# Antibody Fv mutants against a MerR family transcriptional regulator

Target, a MerR family transcriptional regulator from Bacilli: MSYSVHEAAHKVGLTPYAVRYYDDNGMLPYVKRDANNNRIFNDIDLEWLQIIVCLRETGMPLKEIQHYLTLVQQGKQTVPERYQIMLKQQQKTLHEITELKQHLRTINRKVSHYAEILANDEPDSYEPTNLQNMEQNRVEEL

Starting Fv, with each chain numbered sequentially: VH: EVQLVESGGGLMRPGGSLKLSCAASGFIFDDDGMSWVRQTPEKRLEWVAYISALEGTAYYADTEKGRFTISRDNAKNTLYLQLSSLKIEDTAMYYCVRNEVRPDGLSYWGQGTSVTVSS VL: DIKMTQSPSSMYASLGERVTFTCKASQDIYDELSWFQQRPGKSPKTLIYRASRLHDGVPSRFSGSGSGQDYSLTISSLEYEDMGVYFCLQTYEYPLTFGGGTKLELK

All structures and binding effects described here were predicted by a model, not measured in the laboratory.

1. Heavy Val101 to Glu and light His55 to Asp. In simulations of the complex, this mutant was predicted to bind more favorably than the starting Fv. Heavy Val101 had rested against target Ala18 and Tyr21. Glutamate kept the Tyr21 contact, hydrogen-bonded to target Tyr22 and formed a salt bridge with target Arg56. Backbone hydrogen bonds also appeared from heavy Gly33 to target Tyr21, and from heavy Glu100 and Gly105 to target Tyr17. Light position 55 made no stable contact either way, though the two mutations were never tested apart. This became the working design.

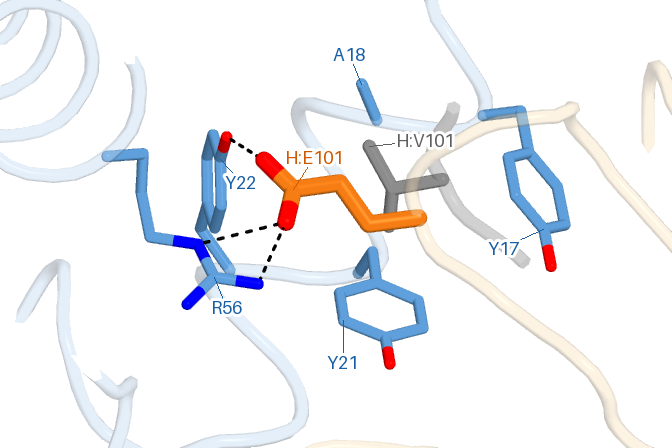
Heavy Val101 to Glu, with the old side chain gray, the new one orange, and target Tyr17, Ala18, Tyr21, Tyr22 and Arg56 blue. Throughout, dashed lines are the polar contacts of just the one model drawn; some don't hold up in repeat predictions, and the text doesn't count them.

2. Heavy Gly105 to His. From what the model said, this mutation likely diminished binding greatly. The glycine backbone had hydrogen-bonded to target Tyr17. The mutant could not be placed reliably on the target, perhaps because a ring crowded this site or distorted CDR-H3.

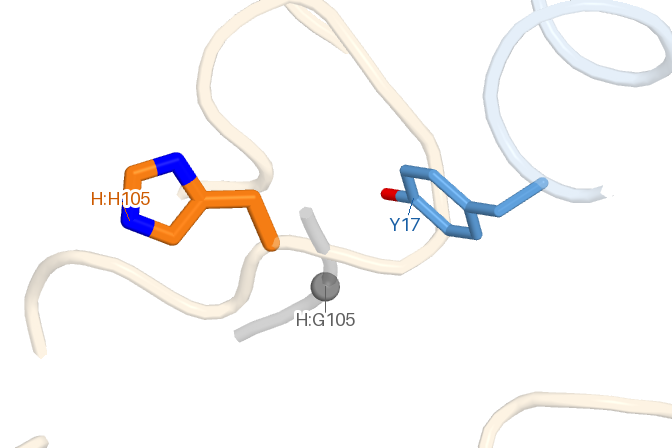
Heavy Gly105 to His, overlaid on the working design's pose beside target Tyr17.

3. Heavy Asn99 to Asp and heavy Glu100 to Asn. The predicted consequence was strengthened binding. Heavy Asp99 kept a side-chain hydrogen bond to target Tyr17, and heavy Asn100 settled against target Tyr21, while the backbone bonds from heavy positions 99, 100 and 105 to that Tyr17 disappeared. Heavy Glu101 gained contact with target Ala18, and heavy Arg102 left its salt bridge with target Glu57 to lie against the like-charged target Arg56. The added packing may have outweighed these costs. Both mutations were carried forward.

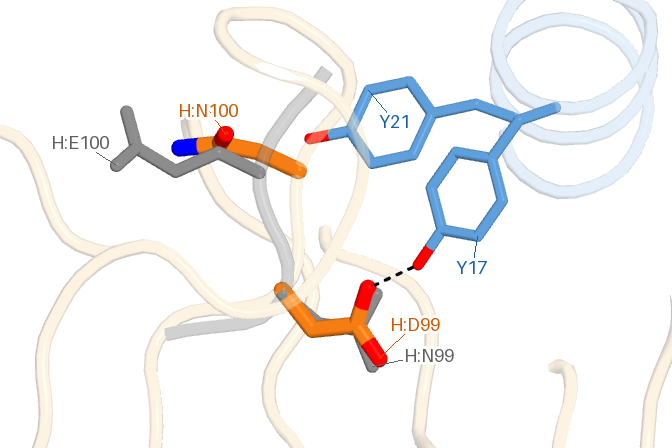
Heavy Asn99 to Asp and Glu100 to Asn, with target Tyr17 and Tyr21.

4. Heavy Gly33 to Glu. By the model's reckoning, this mutant was a far weaker binder than the working design. The glycine had made a backbone hydrogen bond to target Tyr21, a close approach that probably left no room for a long, charged side chain. No dependable structure emerged to confirm this.

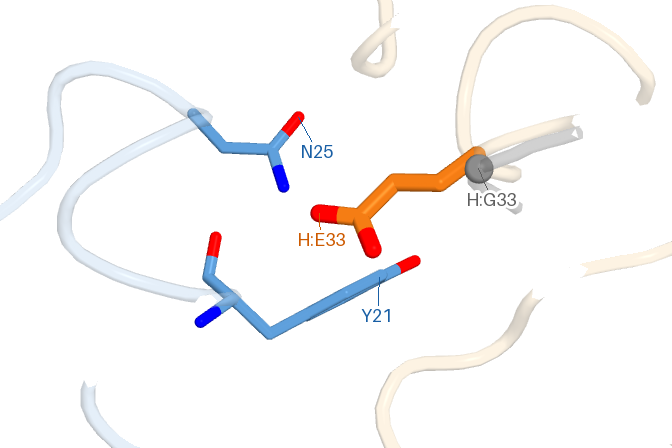
Heavy Gly33 to Glu, overlaid on the working design's pose with target Tyr21 and Asn25.

5. Heavy Arg102 to Tyr and light Tyr92 to Trp. In simulations, this mutant was predicted to bind less favorably than the working design. Despite their shared charge, heavy Arg102 had leaned on target Arg56 and hydrogen-bonded to its backbone, whereas tyrosine found no lasting contact. Light Trp92 kept the contacts with target Pro16 and Arg20 and added one with target His6, which apparently did not compensate.

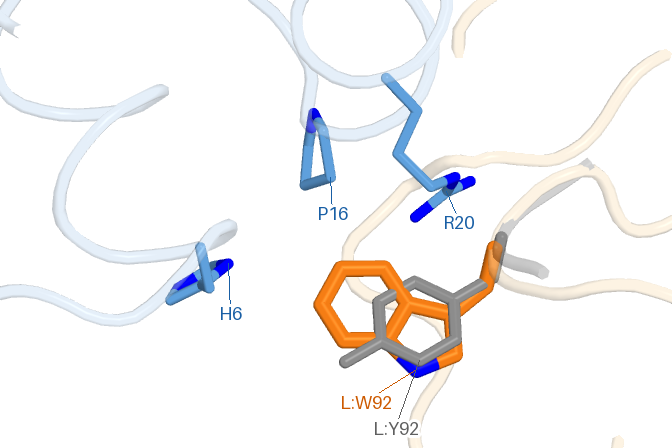
Light Tyr92 to Trp, with target His6, Pro16 and Arg20.

6. Heavy Asp99 to Asn and heavy Asp104 to Ser. According to the model, the pair likely had little or no effect on binding. Heavy position 99 hydrogen-bonded to target Tyr17 as either acid or amide. Heavy Ser104 lost the aspartate's hydrogen bond and packing with target Thr15 but stayed against target Tyr17, which gained contacts from heavy Asn100 and light Glu32 and lost one from light Tyr94. Neither negative charge seemed essential, although opposing effects could have cancelled. The working design was unchanged.

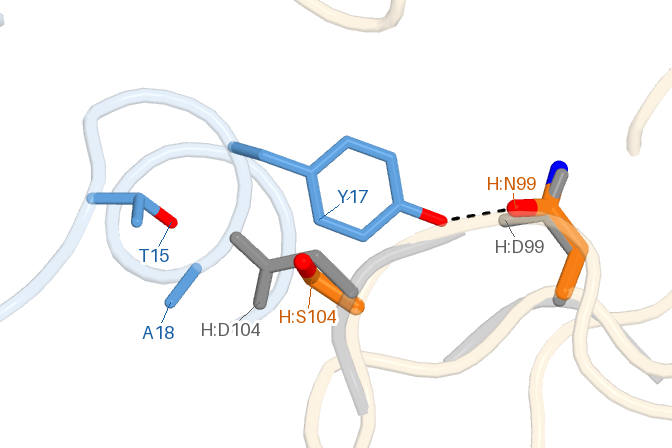
Heavy Asp104 to Ser and Asp99 to Asn, with target Thr15, Tyr17 and Ala18.

7. Heavy Tyr50 to Phe and heavy Glu55 to Tyr. The computed consequence was severely weakened binding. Heavy Tyr50 had only grazed target Tyr21, while heavy Glu55 had lain along target Asn25 and Gly26 and hydrogen-bonded to target Gln66. An aromatic ring may have fitted that polar site poorly, but the mutant's placement was uncertain and neither mutation could be singled out.

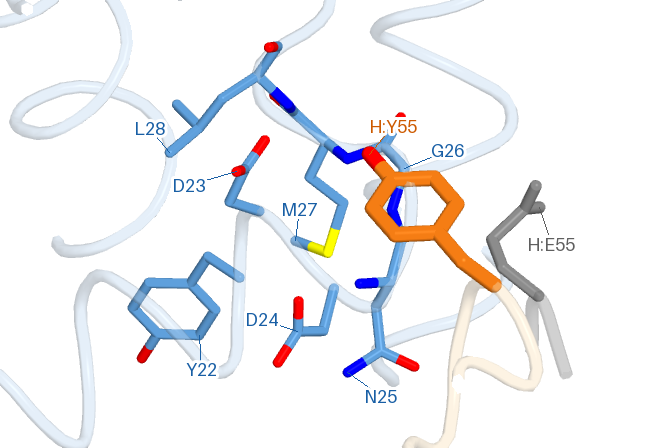
Heavy Glu55 to Tyr, overlaid on the working design's pose along target Tyr22 through Leu28.

8. Heavy Tyr59 to Ile. The model judged this mutant a much weaker binder than the working design. The tyrosine had both packed against target Asp24 and hydrogen-bonded to it. Isoleucine, shorter and with no hydroxyl to offer a carboxylate, hardly reached it, which plausibly explained the drop. Heavy Asp104 and light Tyr94 also lost contacts with target Tyr17.

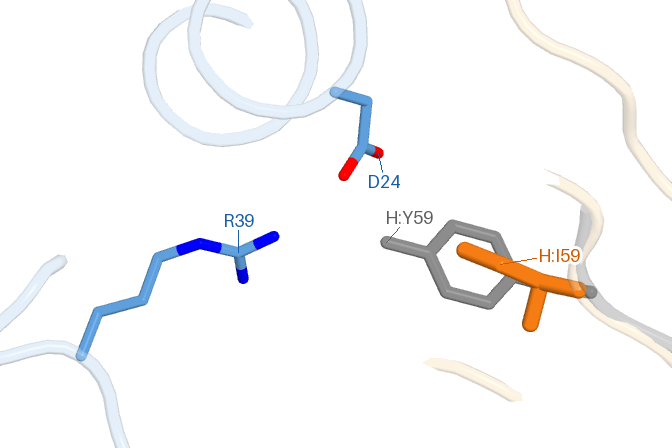
Heavy Tyr59 to Ile, with target Asp24 and Arg39.

9. Heavy Ser52 to Arg and heavy Gly105 to Ala. In the simulated complex, this mutant was predicted to bind far less favorably than the working design. The small serine had tucked against target Asp24 and hydrogen-bonded to its backbone, while the glycine had just brushed target Tyr17. Added bulk at either site could have been responsible, but the model gave no trustworthy arrangement to inspect.

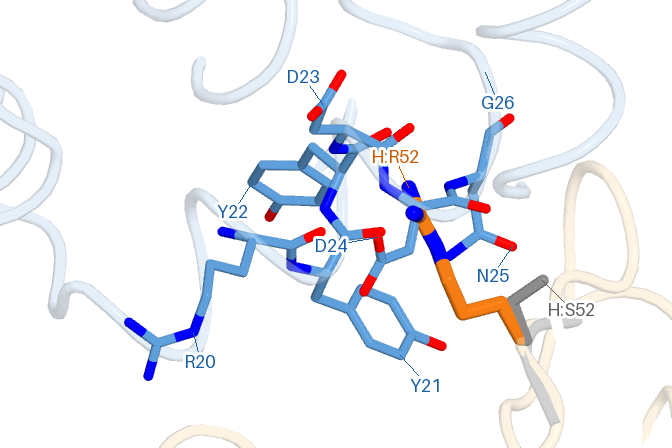
Heavy Ser52 to Arg, overlaid on the working design's pose along target Arg20 through Gly26.

10. Heavy Asp104 to Arg and light Thr91 to Ile. Going by the model, these mutations likely reduced binding sharply. The arginine kept none of the aspartate's contacts with target Thr15 and Tyr17. Light Ile91 still touched target Tyr17 and added a backbone hydrogen bond to target Arg20. Serine had been tolerated at heavy position 104 in mutant 6, so arginine's length or positive charge was a possible cause, though it was not tested alone.

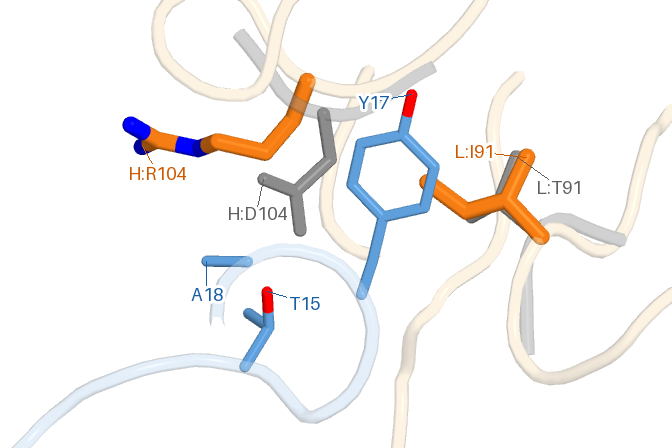
Light Thr91 to Ile and heavy Asp104 to Arg, with target Thr15, Tyr17 and Ala18.

11. Heavy Tyr59 to Pro. The predicted result was greatly weakened binding. No reliable pose was found. Like isoleucine, proline could not supply the tyrosine's hydrogen bond to target Asp24, and it may also have strained the local backbone.

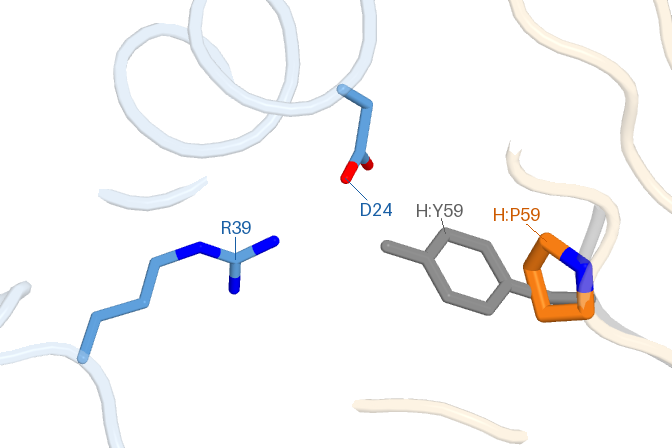
Heavy Tyr59 to Pro, overlaid on the working design's pose with target Asp24 and Arg39.

12. Heavy Pro103 to Arg. By the model's reckoning, this mutant was a far stronger binder than the working design. Neither residue touched the target consistently. Heavy Glu101 and light Glu32 gained packing against target Tyr17, while light Tyr94 lost its hydrogen bond there. Packing also lapsed between heavy Arg102 and target Arg56, and between light Glu32 and target Thr15. These shifts did not explain so large a gain; removing the rigid proline may have let CDR-H3 settle better. The mutation was kept.

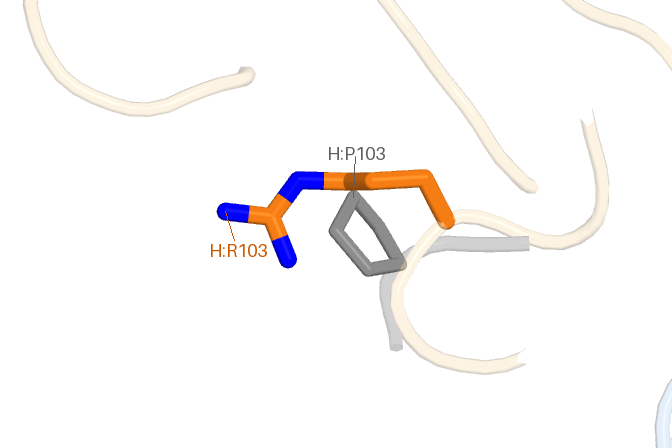
Heavy Pro103 to Arg, with no target residue near enough to be drawn.

13. Heavy Asp31 to Gly and heavy Asp104 to Gly. In simulations, this mutant was predicted to bind much less favorably than the working design. Heavy Asp31 had formed a salt bridge with target Arg56 and hydrogen bonds to target Tyr21 and Leu62, while heavy Asp104 had engaged target Thr15 and Tyr17. The mutant's position was unresolved, but removing both side chains presumably cost contacts and loosened two loops.

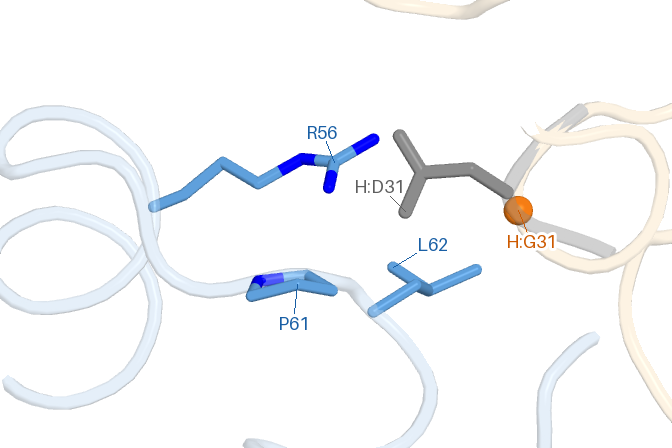
Heavy Asp31 to Gly, overlaid on the working design's pose with target Arg56, Pro61 and Leu62.

14. Heavy Glu55 to Arg and light Thr91 to Ser. From what the model said, the pair likely diminished binding. Heavy Arg55 still lay along target Asn25 and Gly26 but lacked the hydrogen bond to target Gln66. Light Ser91 kept the backbone bond to target Arg20 but, without threonine's methyl group, no longer packed against target Tyr17. Either loss may have mattered, and neither mutation was kept.

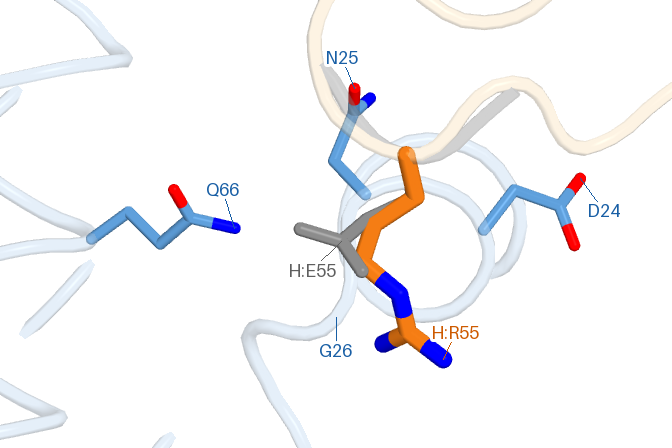
Heavy Glu55 to Arg, with target Asp24, Asn25, Gly26 and Gln66.

The best design was mutant 12, which had a confidently modelled interface and was predicted to bind far better than the starting Fv. It carried heavy Asn99 to Asp, Glu100 to Asn, Val101 to Glu and Pro103 to Arg, plus light His55 to Asp.

Final Fv: VH: EVQLVESGGGLMRPGGSLKLSCAASGFIFDDDGMSWVRQTPEKRLEWVAYISALEGTAYYADTEKGRFTISRDNAKNTLYLQLSSLKIEDTAMYYCVRDNERRDGLSYWGQGTSVTVSS VL: DIKMTQSPSSMYASLGERVTFTCKASQDIYDELSWFQQRPGKSPKTLIYRASRLDDGVPSRFSGSGSGQDYSLTISSLEYEDMGVYFCLQTYEYPLTFGGGTKLELK

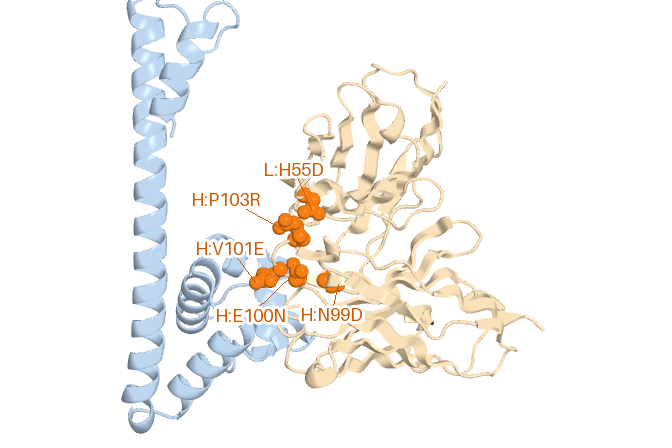
The final complex, with the target pale blue, the Fv pale orange and the mutated side chains as orange spheres.

Overall, the predictions favored a binder that surrounded target Tyr17 and Tyr21 with CDR-H3 and met the target's basic residues with acids: heavy Glu101 and Asp31 at target Arg56, and heavy Asp30 at target Lys63. Within CDR-H3, they favored short polar side chains at heavy positions 99, 100 and 104, and arginine over proline at 103. Target Asp24 was best served by hydroxyl-bearing residues, namely heavy Ser52, Thr57 and, most clearly, Tyr59, while heavy Glu55 supplied an acceptor for target Gln66. Light Glu32, Thr91 and Tyr92 covered target Pro16, Tyr17 and Arg20 through packing and backbone hydrogen bonds. The clearest changes to avoid were large side chains in place of heavy Gly33 or Gly105 and the loss of heavy Tyr59. Paired mutations also argued, less directly, against arginine at heavy 52 or 104 and against replacing heavy Asp31, Glu55 or Arg102.